Designing an antibody Fv against a bacterial response regulator

A protein surface that mixes greasy side chains with charged ones poses a chemical problem: a binder must cover the first without stranding the second away from water or a partner. The site here, on a response regulator from Alphaproteobacteria, was such a surface, with leucines and prolines lying among arginines and acidic residues. All structures and binding effects described here were computed, not measured.

Target sequence: MNILHLRNRRILVVEDDYLIAEDLRHDLEQAGAIVVGPVPSVDKALRLLDANPAIDAAVLDVNLNGERSFPVAERLEAKAIPFLFATGYDLEDIQAQWRHVPVVTKPLQIALVARLLEQGRPA

Starting Fv: VH: EVQLQESGTELVKPGASVKISCKASGYTSDVYQMHWVKQRPEQGLEWIGYIFPILGKIKYNEKFKVKATLTADQSSSTAYMQLNSLTSEDSAVYFCKRIEMTVGYTEYWGQGTTLTVSS VL: DIELTQSPSSLSASLGGKVTITCKASQDIRNALGWYQHKPGKGPRLLIHYANKLQPGIPSRFRGSGSGRDYSFSISNLEGGDIATYYCLQYSRGETFGGGTKLEIK

Structure prediction before any mutation:
Amino acid sequence: MNILHLRNRRILVVEDDYLIAEDLRHDLEQAGAIVVGPVPSVDKALRLLDANPAIDAAVLDVNLNGERSFPVAERLEAKAIPFLFATGYDLEDIQAQWRHVPVVTKPLQIALVARLLEQGRPA
Amino acid sequence: EVQLQESGTELVKPGASVKISCKASGYTSDVYQMHWVKQRPEQGLEWIGYIFPILGKIKYNEKFKVKATLTADQSSSTAYMQLNSLTSEDSAVYFCKRIEMTVGYTEYWGQGTTLTVSS
Amino acid sequence: DIELTQSPSSLSASLGGKVTITCKASQDIRNALGWYQHKPGKGPRLLIHYANKLQPGIPSRFRGSGSGRDYSFSISNLEGGDIATYYCLQYSRGETFGGGTKLEIK
Repeated sequence: MNILHLRNRRILVVEDDYLIAEDLRHDLEQAGAIVVGPVPSVDKALRLLDANPAIDAAVLDVNLNGERSFPVAERLEAKAIPFLFATGYDLEDIQAQWRHVPVVTKPLQIALVARLLEQGRPA
Repeated sequence: EVQLQESGTELVKPGASVKISCKASGYTSDVYQMHWVKQRPEQGLEWIGYIFPILGKIKYNEKFKVKATLTADQSSSTAYMQLNSLTSEDSAVYFCKRIEMTVGYTEYWGQGTTLTVSS
Repeated sequence: DIELTQSPSSLSASLGGKVTITCKASQDIRNALGWYQHKPGKGPRLLIHYANKLQPGIPSRFRGSGSGRDYSFSISNLEGGDIATYYCLQYSRGETFGGGTKLEIK
């Protein structure tokens, strides 16, 4: 039996590296997700969030073209949308500001991403 | 909604080891950090470290890196702290603190475990 | 290692009054600071996180402020239930508690 862990889940992907974004889109779609984006910037991510109330979860790169993704994180918190940060390296200041948000080192394992995002859902 | 139950009061001899438990009940998940805090009556609170089991991540206060070992059993929703080579300086109340990895900041505290090390 | 200097170590105040507790960090902690209430026989209770964000269910008479290295916590309209020891906690790099402030109400 083939169970898709993210079946029909609308997942926003915010990632400025084209190859990483496309790899993540592929892996999420193979898990049954509907990928929203990917988008490479804070501005585009905020526009998608404002225009689309159907987003179920998000995967955020910490740094987007030299800009922190924290404004997107704040908007996701305000909308009660679960999310995680993806990073190429461990950043202590992410832990301080966003203590309750999982931070995962790239490359991402989709089974782990699915577990982390499912656990963040409101009951 | 989550409640933390710590192991009871422990009386141990110098040089021994002890393992303190912290069991979560109510709605529980696999996505959390468990922190440990030491309290001595006239010395306030000291952070020992945390474990984030789903990511396999453990971080220690350098002062406690040799003294303490943090583990967790996800199947029983229980976190553990082992304290080694006990001395009178280890006599204290030990708290567990659970940070839920959810939208919004939520933490829960145990009632504390009193450890007495006496000869 | 980041040190926190919490002042004063003890306070005595009247019902209905106001108290202020300060916490100074040895380096910039970028608002990574919490304020806790601790009563004997119970676990600590988080009142404020990220310097000024009030936890759900905590009355607005508890307030946090500050930035950089310098942080303040106040309790207005003091009630008997506020008798406790209060701690600041930095979580910018590891975690460090302040020395605590015992509050008594006369």

Residues are numbered sequentially along each chain, not by an antibody convention. Each mutant was made from the best design so far and compared with it.

1. The first change was heavy-chain Tyr105→Gln, in CDR-H3. The tyrosine hydrogen-bonded to target Arg99 and lay against both Arg99 and His100, in a target loop. In predicted binding, the mutant was far inferior to the starting design, which was kept. No reliable pose emerged. Glutamine can form hydrogen bonds but has no ring, and this version of the interface probably depended on that flat surface.

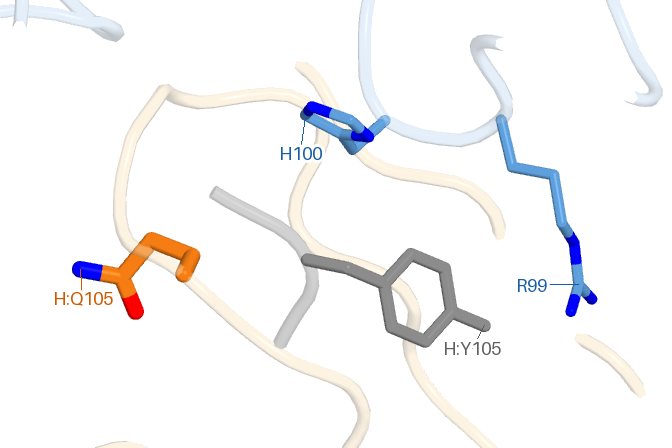
Heavy-chain Tyr105→Gln laid onto the earlier pose near target Arg99 and His100, with the old side chain gray, the new one orange and target residues blue. The close-ups each come from a single predicted structure, whose polar contacts are dashed; some don't hold up in repeat predictions, and the text doesn't count them.

2. Heavy-chain Leu55→Asp altered a CDR-H2 residue that rested on Leu112, in a target helix. The change was predicted to compromise binding severely and was discarded. The mutant could not be placed on the target with confidence. A carboxylate is costly to remove from water, and a neighboring leucine would offer it nothing in return.

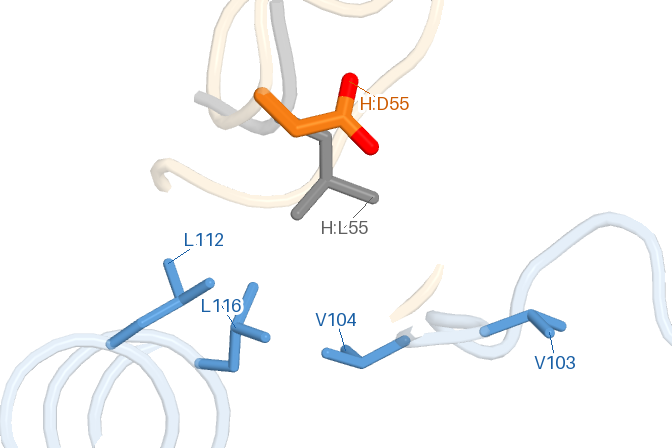
Heavy-chain Leu55→Asp laid onto the earlier pose near target Val103, Val104, Leu112 and Leu116.

3. This mutant combined heavy-chain Gly104→Ala/Tyr105→Val with light-chain Ser92→Val. The Gly104 backbone hydrogen-bonded to target Glu77, Tyr105 held target Arg99 and His100, and Ser92 had no lasting contact. The modelled interface was less stable, so the starting design remained. Ala104 and Val105 only grazed target His100. Light-chain Val92 reached target Ala96, heavy-chain Ile99 met target Arg99, and heavy-chain Val103 gained a backbone hydrogen bond to target His100. These gains apparently fell short of the losses, with the tyrosine a likely but unisolated factor.

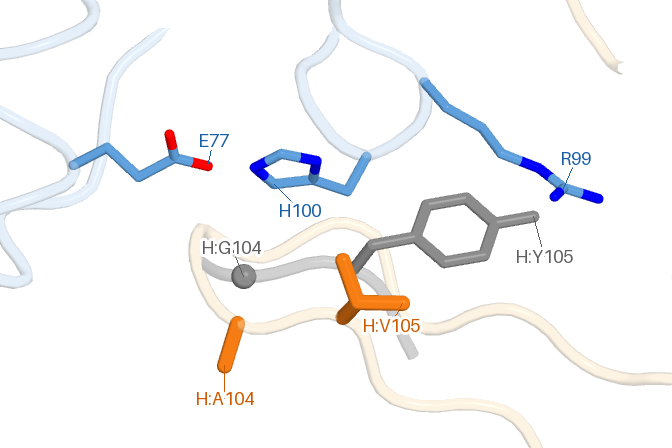
Heavy-chain Gly104→Ala/Tyr105→Val with target Glu77, Arg99 and His100.

4. Heavy-chain Asp30→Ser/His35→Asp/Tyr50→Gln spanned CDR-H1 and CDR-H2. Asp30 formed a salt bridge with target Arg115, while His35 and Tyr50 lightly brushed target Arg99 and Gln95, respectively. The mutant was expected to bind far less well than the best design so far and was dropped. Its pose was uncertain. The missing salt bridge may have mattered, as may poorer support for the antibody's loops, but the changes could not be separated.

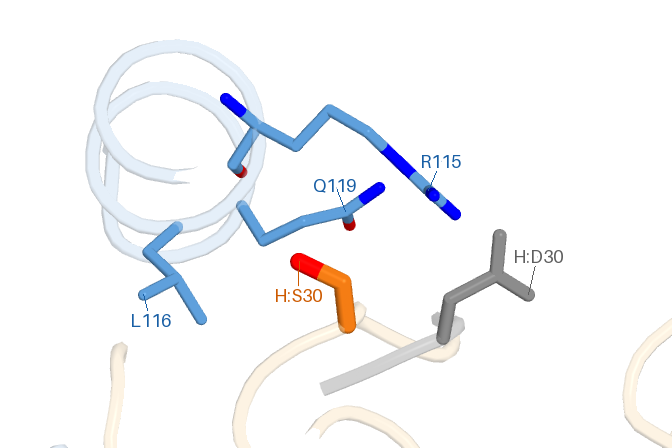
Heavy-chain Asp30→Ser laid onto the earlier pose near target Arg115, Leu116 and Gln119.

5. Heavy-chain Tyr105→Gln was next paired with light-chain Ser92→Asn. As before, the tyrosine engaged target Arg99 and His100, and the serine had no regular partner. Predicted binding was greatly compromised, and neither change was kept. Again no dependable pose was found, suggesting that Asn92 could not make up for the missing ring.

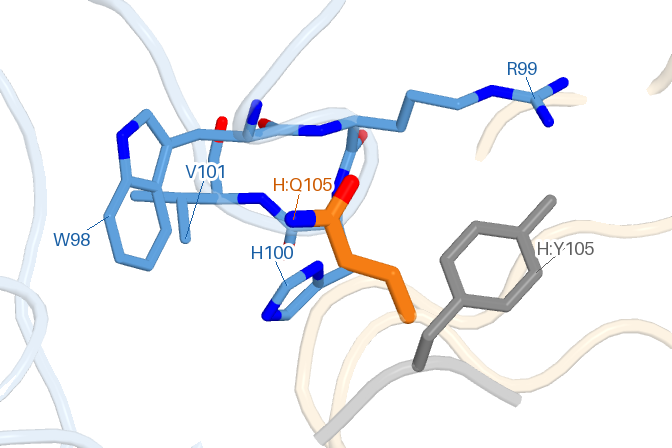
Heavy-chain Tyr105→Gln laid onto the earlier pose near target Trp98, Arg99, His100 and Val101.

6. Heavy-chain Gly104→Pro replaced the CDR-H3 residue whose backbone bonded to target Glu77. The interface was predicted to be more stable, and this mutant became the best design so far. Pro104 lost the hydrogen bond and only skimmed target Glu77 and His100, while neighboring heavy-chain Val103 gained contact with target Phe83. Proline restricts a backbone that glycine leaves flexible, so it may have held the loop in a useful shape.

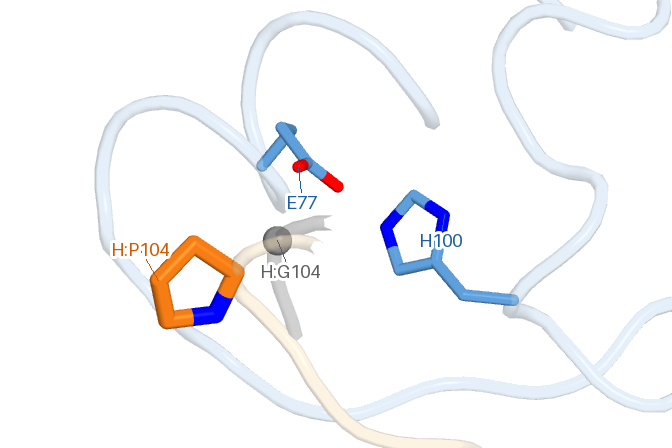
Heavy-chain Gly104→Pro with target Glu77 and His100.

7. Heavy-chain Ile99→Lys/Thr102→Ile changed CDR-H3 further. Ile99 lay against target Arg99, and Thr102 shared a main-chain hydrogen bond with target His100. In computed binding, the pair was far inferior to the Pro104 design and was set aside. No trustworthy pose was obtained. Lysine would bring positive charge beside the target arginine, where heavy-chain Lys97 already sat, so repulsion was a plausible cause. The part played by Ile102 remained unknown.

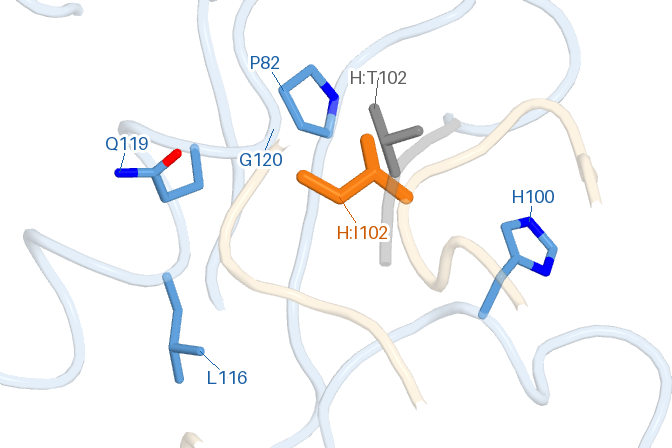
Heavy-chain Thr102→Ile laid onto the earlier pose near target Pro82, His100, Leu116, Gln119 and Gly120.

8. Heavy-chain Thr102→Asn/Tyr105→Gln was combined with light-chain Tyr91→Trp, in CDR-L3. Thr102 bonded to the target His100 backbone, Tyr105 held target Arg99 and His100, and Tyr91 covered target Ala96 and Arg99. Binding was predicted to improve greatly, and all three changes were carried forward. Asn102 kept the backbone bond, touched target Pro82 and hydrogen-bonded to the backbone of target Phe83. Trp91 preserved the tyrosine's contacts and added a hydrogen bond to the target Ala96 backbone, as its indole NH allows. Elsewhere, heavy-chain Leu55 reached target Val104 and Leu116, light-chain Arg30 paired with target Asp93, and heavy-chain Val103 left target Glu77, Ala80 and Phe83. Gln105 hardly met target His100. The new anchors, perhaps helped by Pro104, seemed to make Tyr105 dispensable, although no single change could be credited.

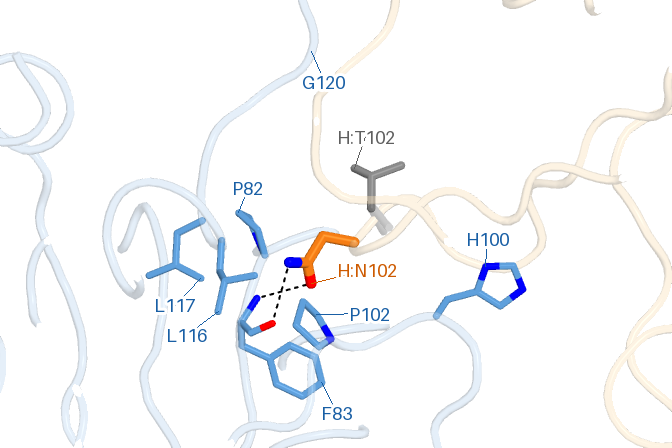
Heavy-chain Thr102→Asn with target Pro82, Phe83, His100, Pro102 and Gly120.

9. Heavy-chain Phe52→Ser/Val103→Thr replaced residues in marginal contact with target Gln95 and His100, respectively. The computed interface was less stable, and the changes were not kept. Ser52 had no persistent contact, while Thr103 still grazed target His100. Heavy-chain Ile54 lost target Leu116, and heavy-chain Tyr27 lost target Gly120. The phenyl ring may have braced neighboring loops, though the threonine could also have contributed.

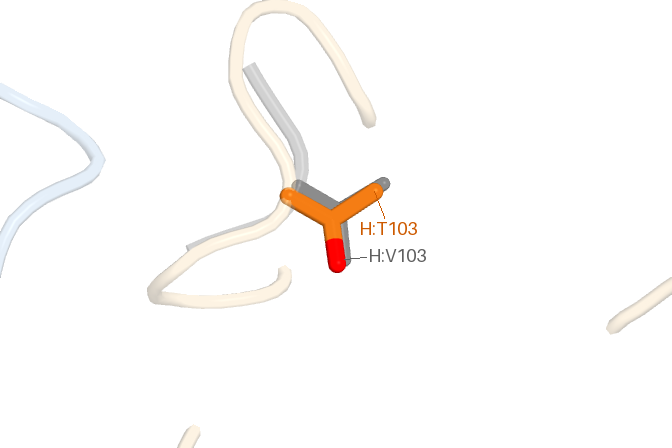
Heavy-chain Val103→Thr, with no target residue near enough to be drawn.

10. Heavy-chain Gln105→Glu put a charge on a residue that scarcely reached target His100. In predicted binding, the mutant was on par with the best design so far, which stayed in place. Glu105 gained a backbone hydrogen bond to target His100. However, heavy-chain Leu55 lost target Val104, and heavy-chain Gly26 and Thr28 lost main-chain bonds to target Ala123 and Arg121. Gains and losses may have cancelled, with the charge bringing no evident advantage.

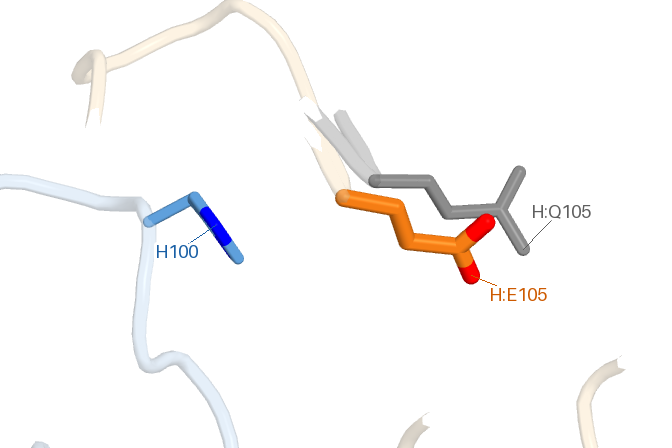
Heavy-chain Gln105→Glu with target His100.

11. Heavy-chain Phe52→Tyr/Ile54→Leu was joined by light-chain Glu95→Asp. Phe52 brushed target Gln95, Ile54 lay on target Arg115 and Leu116, and Glu95 formed a salt bridge with target Arg99. Conservative as they were, these changes were expected to compromise binding badly and were discarded. Tyr52 lightly touched target Pro102 and Leu116, Leu54 exchanged target Arg115 for Leu112, and Asp95 kept the salt bridge. Heavy-chain Tyr27 lost target Pro122. These modest shifts did not explain so large an effect.

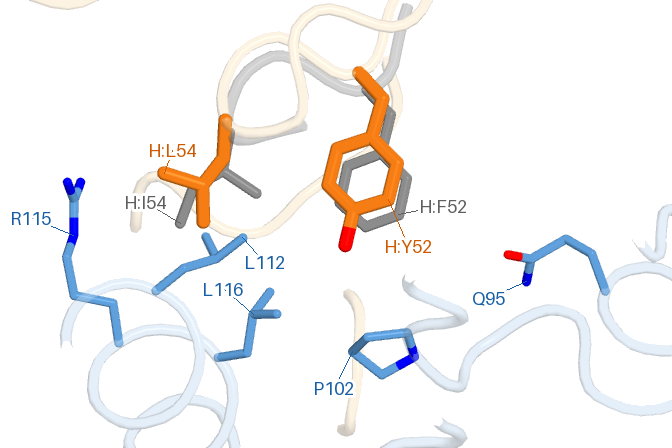
Heavy-chain Phe52→Tyr/Ile54→Leu with target Gln95, Pro102, Leu112, Arg115 and Leu116.

12. This mutant carried heavy-chain Ile54→Leu/Asn102→Gly and light-chain Trp91→Tyr. Ile54 contacted target Arg115 and Leu116, Asn102 engaged target Pro82, Phe83 and His100, and Trp91 held target Ala96 and Arg99. The modelled interface was much less stable, and the best design so far stood. The binder shifted on the target. Leu54 added target Leu112, but Gly102 retained only the bond to target His100, and Tyr91 lacked the bond to target Ala96. Heavy-chain Gly26 and Tyr27 lost contacts near the target's C-terminus, while other residues gained some. Losing the hydrogen bonds to the target backbone probably mattered, though Leu54 could not be excluded.

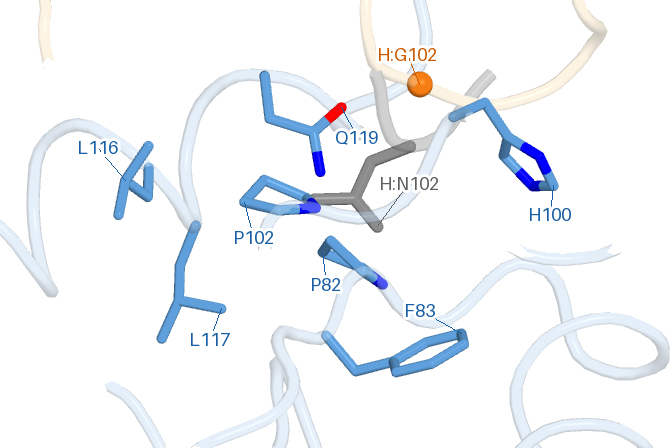
Heavy-chain Asn102→Gly with target Pro82, Phe83, His100 and Pro102.

13. Heavy-chain Ile54→Trp enlarged the CDR-H2 residue lying against target Arg115 and Leu116. The mutant was predicted to be a far inferior binder and was not retained. It had no convincing pose. An indole was probably too bulky for the space beside this helix.

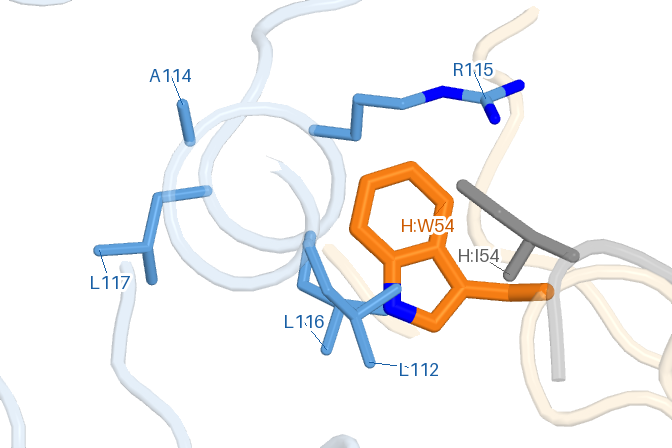
Heavy-chain Ile54→Trp laid onto the earlier pose near target Leu112, Arg115 and Leu116.

14. Heavy-chain Asn102→Trp was paired with light-chain Ala32→Gln, in CDR-L1. Asn102 touched target Pro82 and bonded to the backbones of target Phe83 and His100, while Ala32 just reached target Ala96. Predicted binding improved, and both changes were kept. Trp102 preserved those contacts and extended to target Pro102 and Gly120. Gln32 sat more fully against target Ala96. Heavy-chain Asp30 and Val31 gained contact with target Gln119, while heavy-chain Gly26 and Tyr27 lost target Ala123 and Gly120. The indole plausibly filled space between the target prolines while still donating a hydrogen bond, but Gln32 may have shared in the gain.

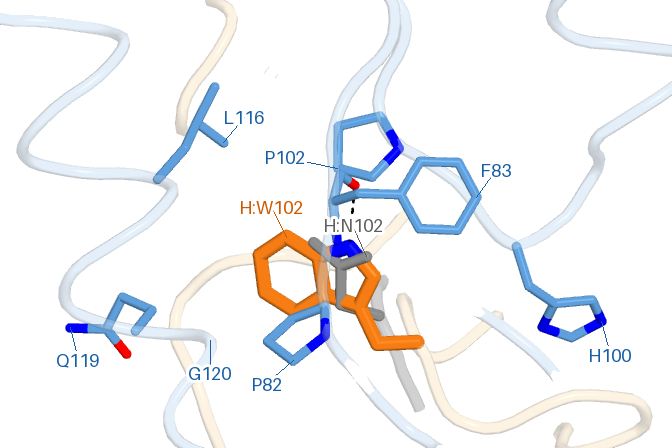
Heavy-chain Asn102→Trp with target Pro82, Phe83, His100, Pro102 and Gly120.

Mutant 14 was the best design overall, with a confidently modelled interface and far better predicted binding than the start. It carried heavy-chain Thr102→Trp/Gly104→Pro/Tyr105→Gln and light-chain Ala32→Gln/Tyr91→Trp.

Final Fv: VH: EVQLQESGTELVKPGASVKISCKASGYTSDVYQMHWVKQRPEQGLEWIGYIFPILGKIKYNEKFKVKATLTADQSSSTAYMQLNSLTSEDSAVYFCKRIEMWVPQTEYWGQGTTLTVSS VL: DIELTQSPSSLSASLGGKVTITCKASQDIRNQLGWYQHKPGKGPRLLIHYANKLQPGIPSRFRGSGSGRDYSFSISNLEGGDIATYYCLQWSRGETFGGGTKLEIK

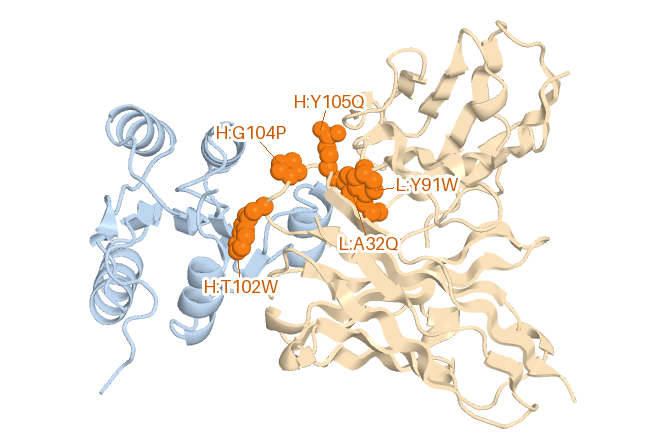
The final complex, with the target pale blue, the binder pale orange and side chains that differ from the start as orange spheres.

The predictions favored a binder that gripped the target surface from Ala96 to Pro102 with CDR-H3 and CDR-L3. Heavy-chain position 102 and light-chain position 91 did best with large rings that could also hydrogen-bond to the target backbone, at Phe83 and Ala96, although neither tryptophan was tested alone. Proline suited heavy-chain position 104, and position 105 could give up its tyrosine only in the remodelled interface. Against the helix bearing target Leu112 and Leu116, the predictions favored aliphatic side chains of moderate size, heavy-chain Ile54 and Leu55. Complementary charges completed the site: light-chain Glu95 faced target Arg99, light-chain Arg30 faced target Asp93, and heavy-chain Lys57 and Lys59 faced target Glu92. The clearest things to avoid were an acid at heavy-chain position 55 and a bulky ring at 54. Less certainly, the predictions also argued against more positive charge near target Arg99 and against shrinking heavy-chain residues 52 or 102.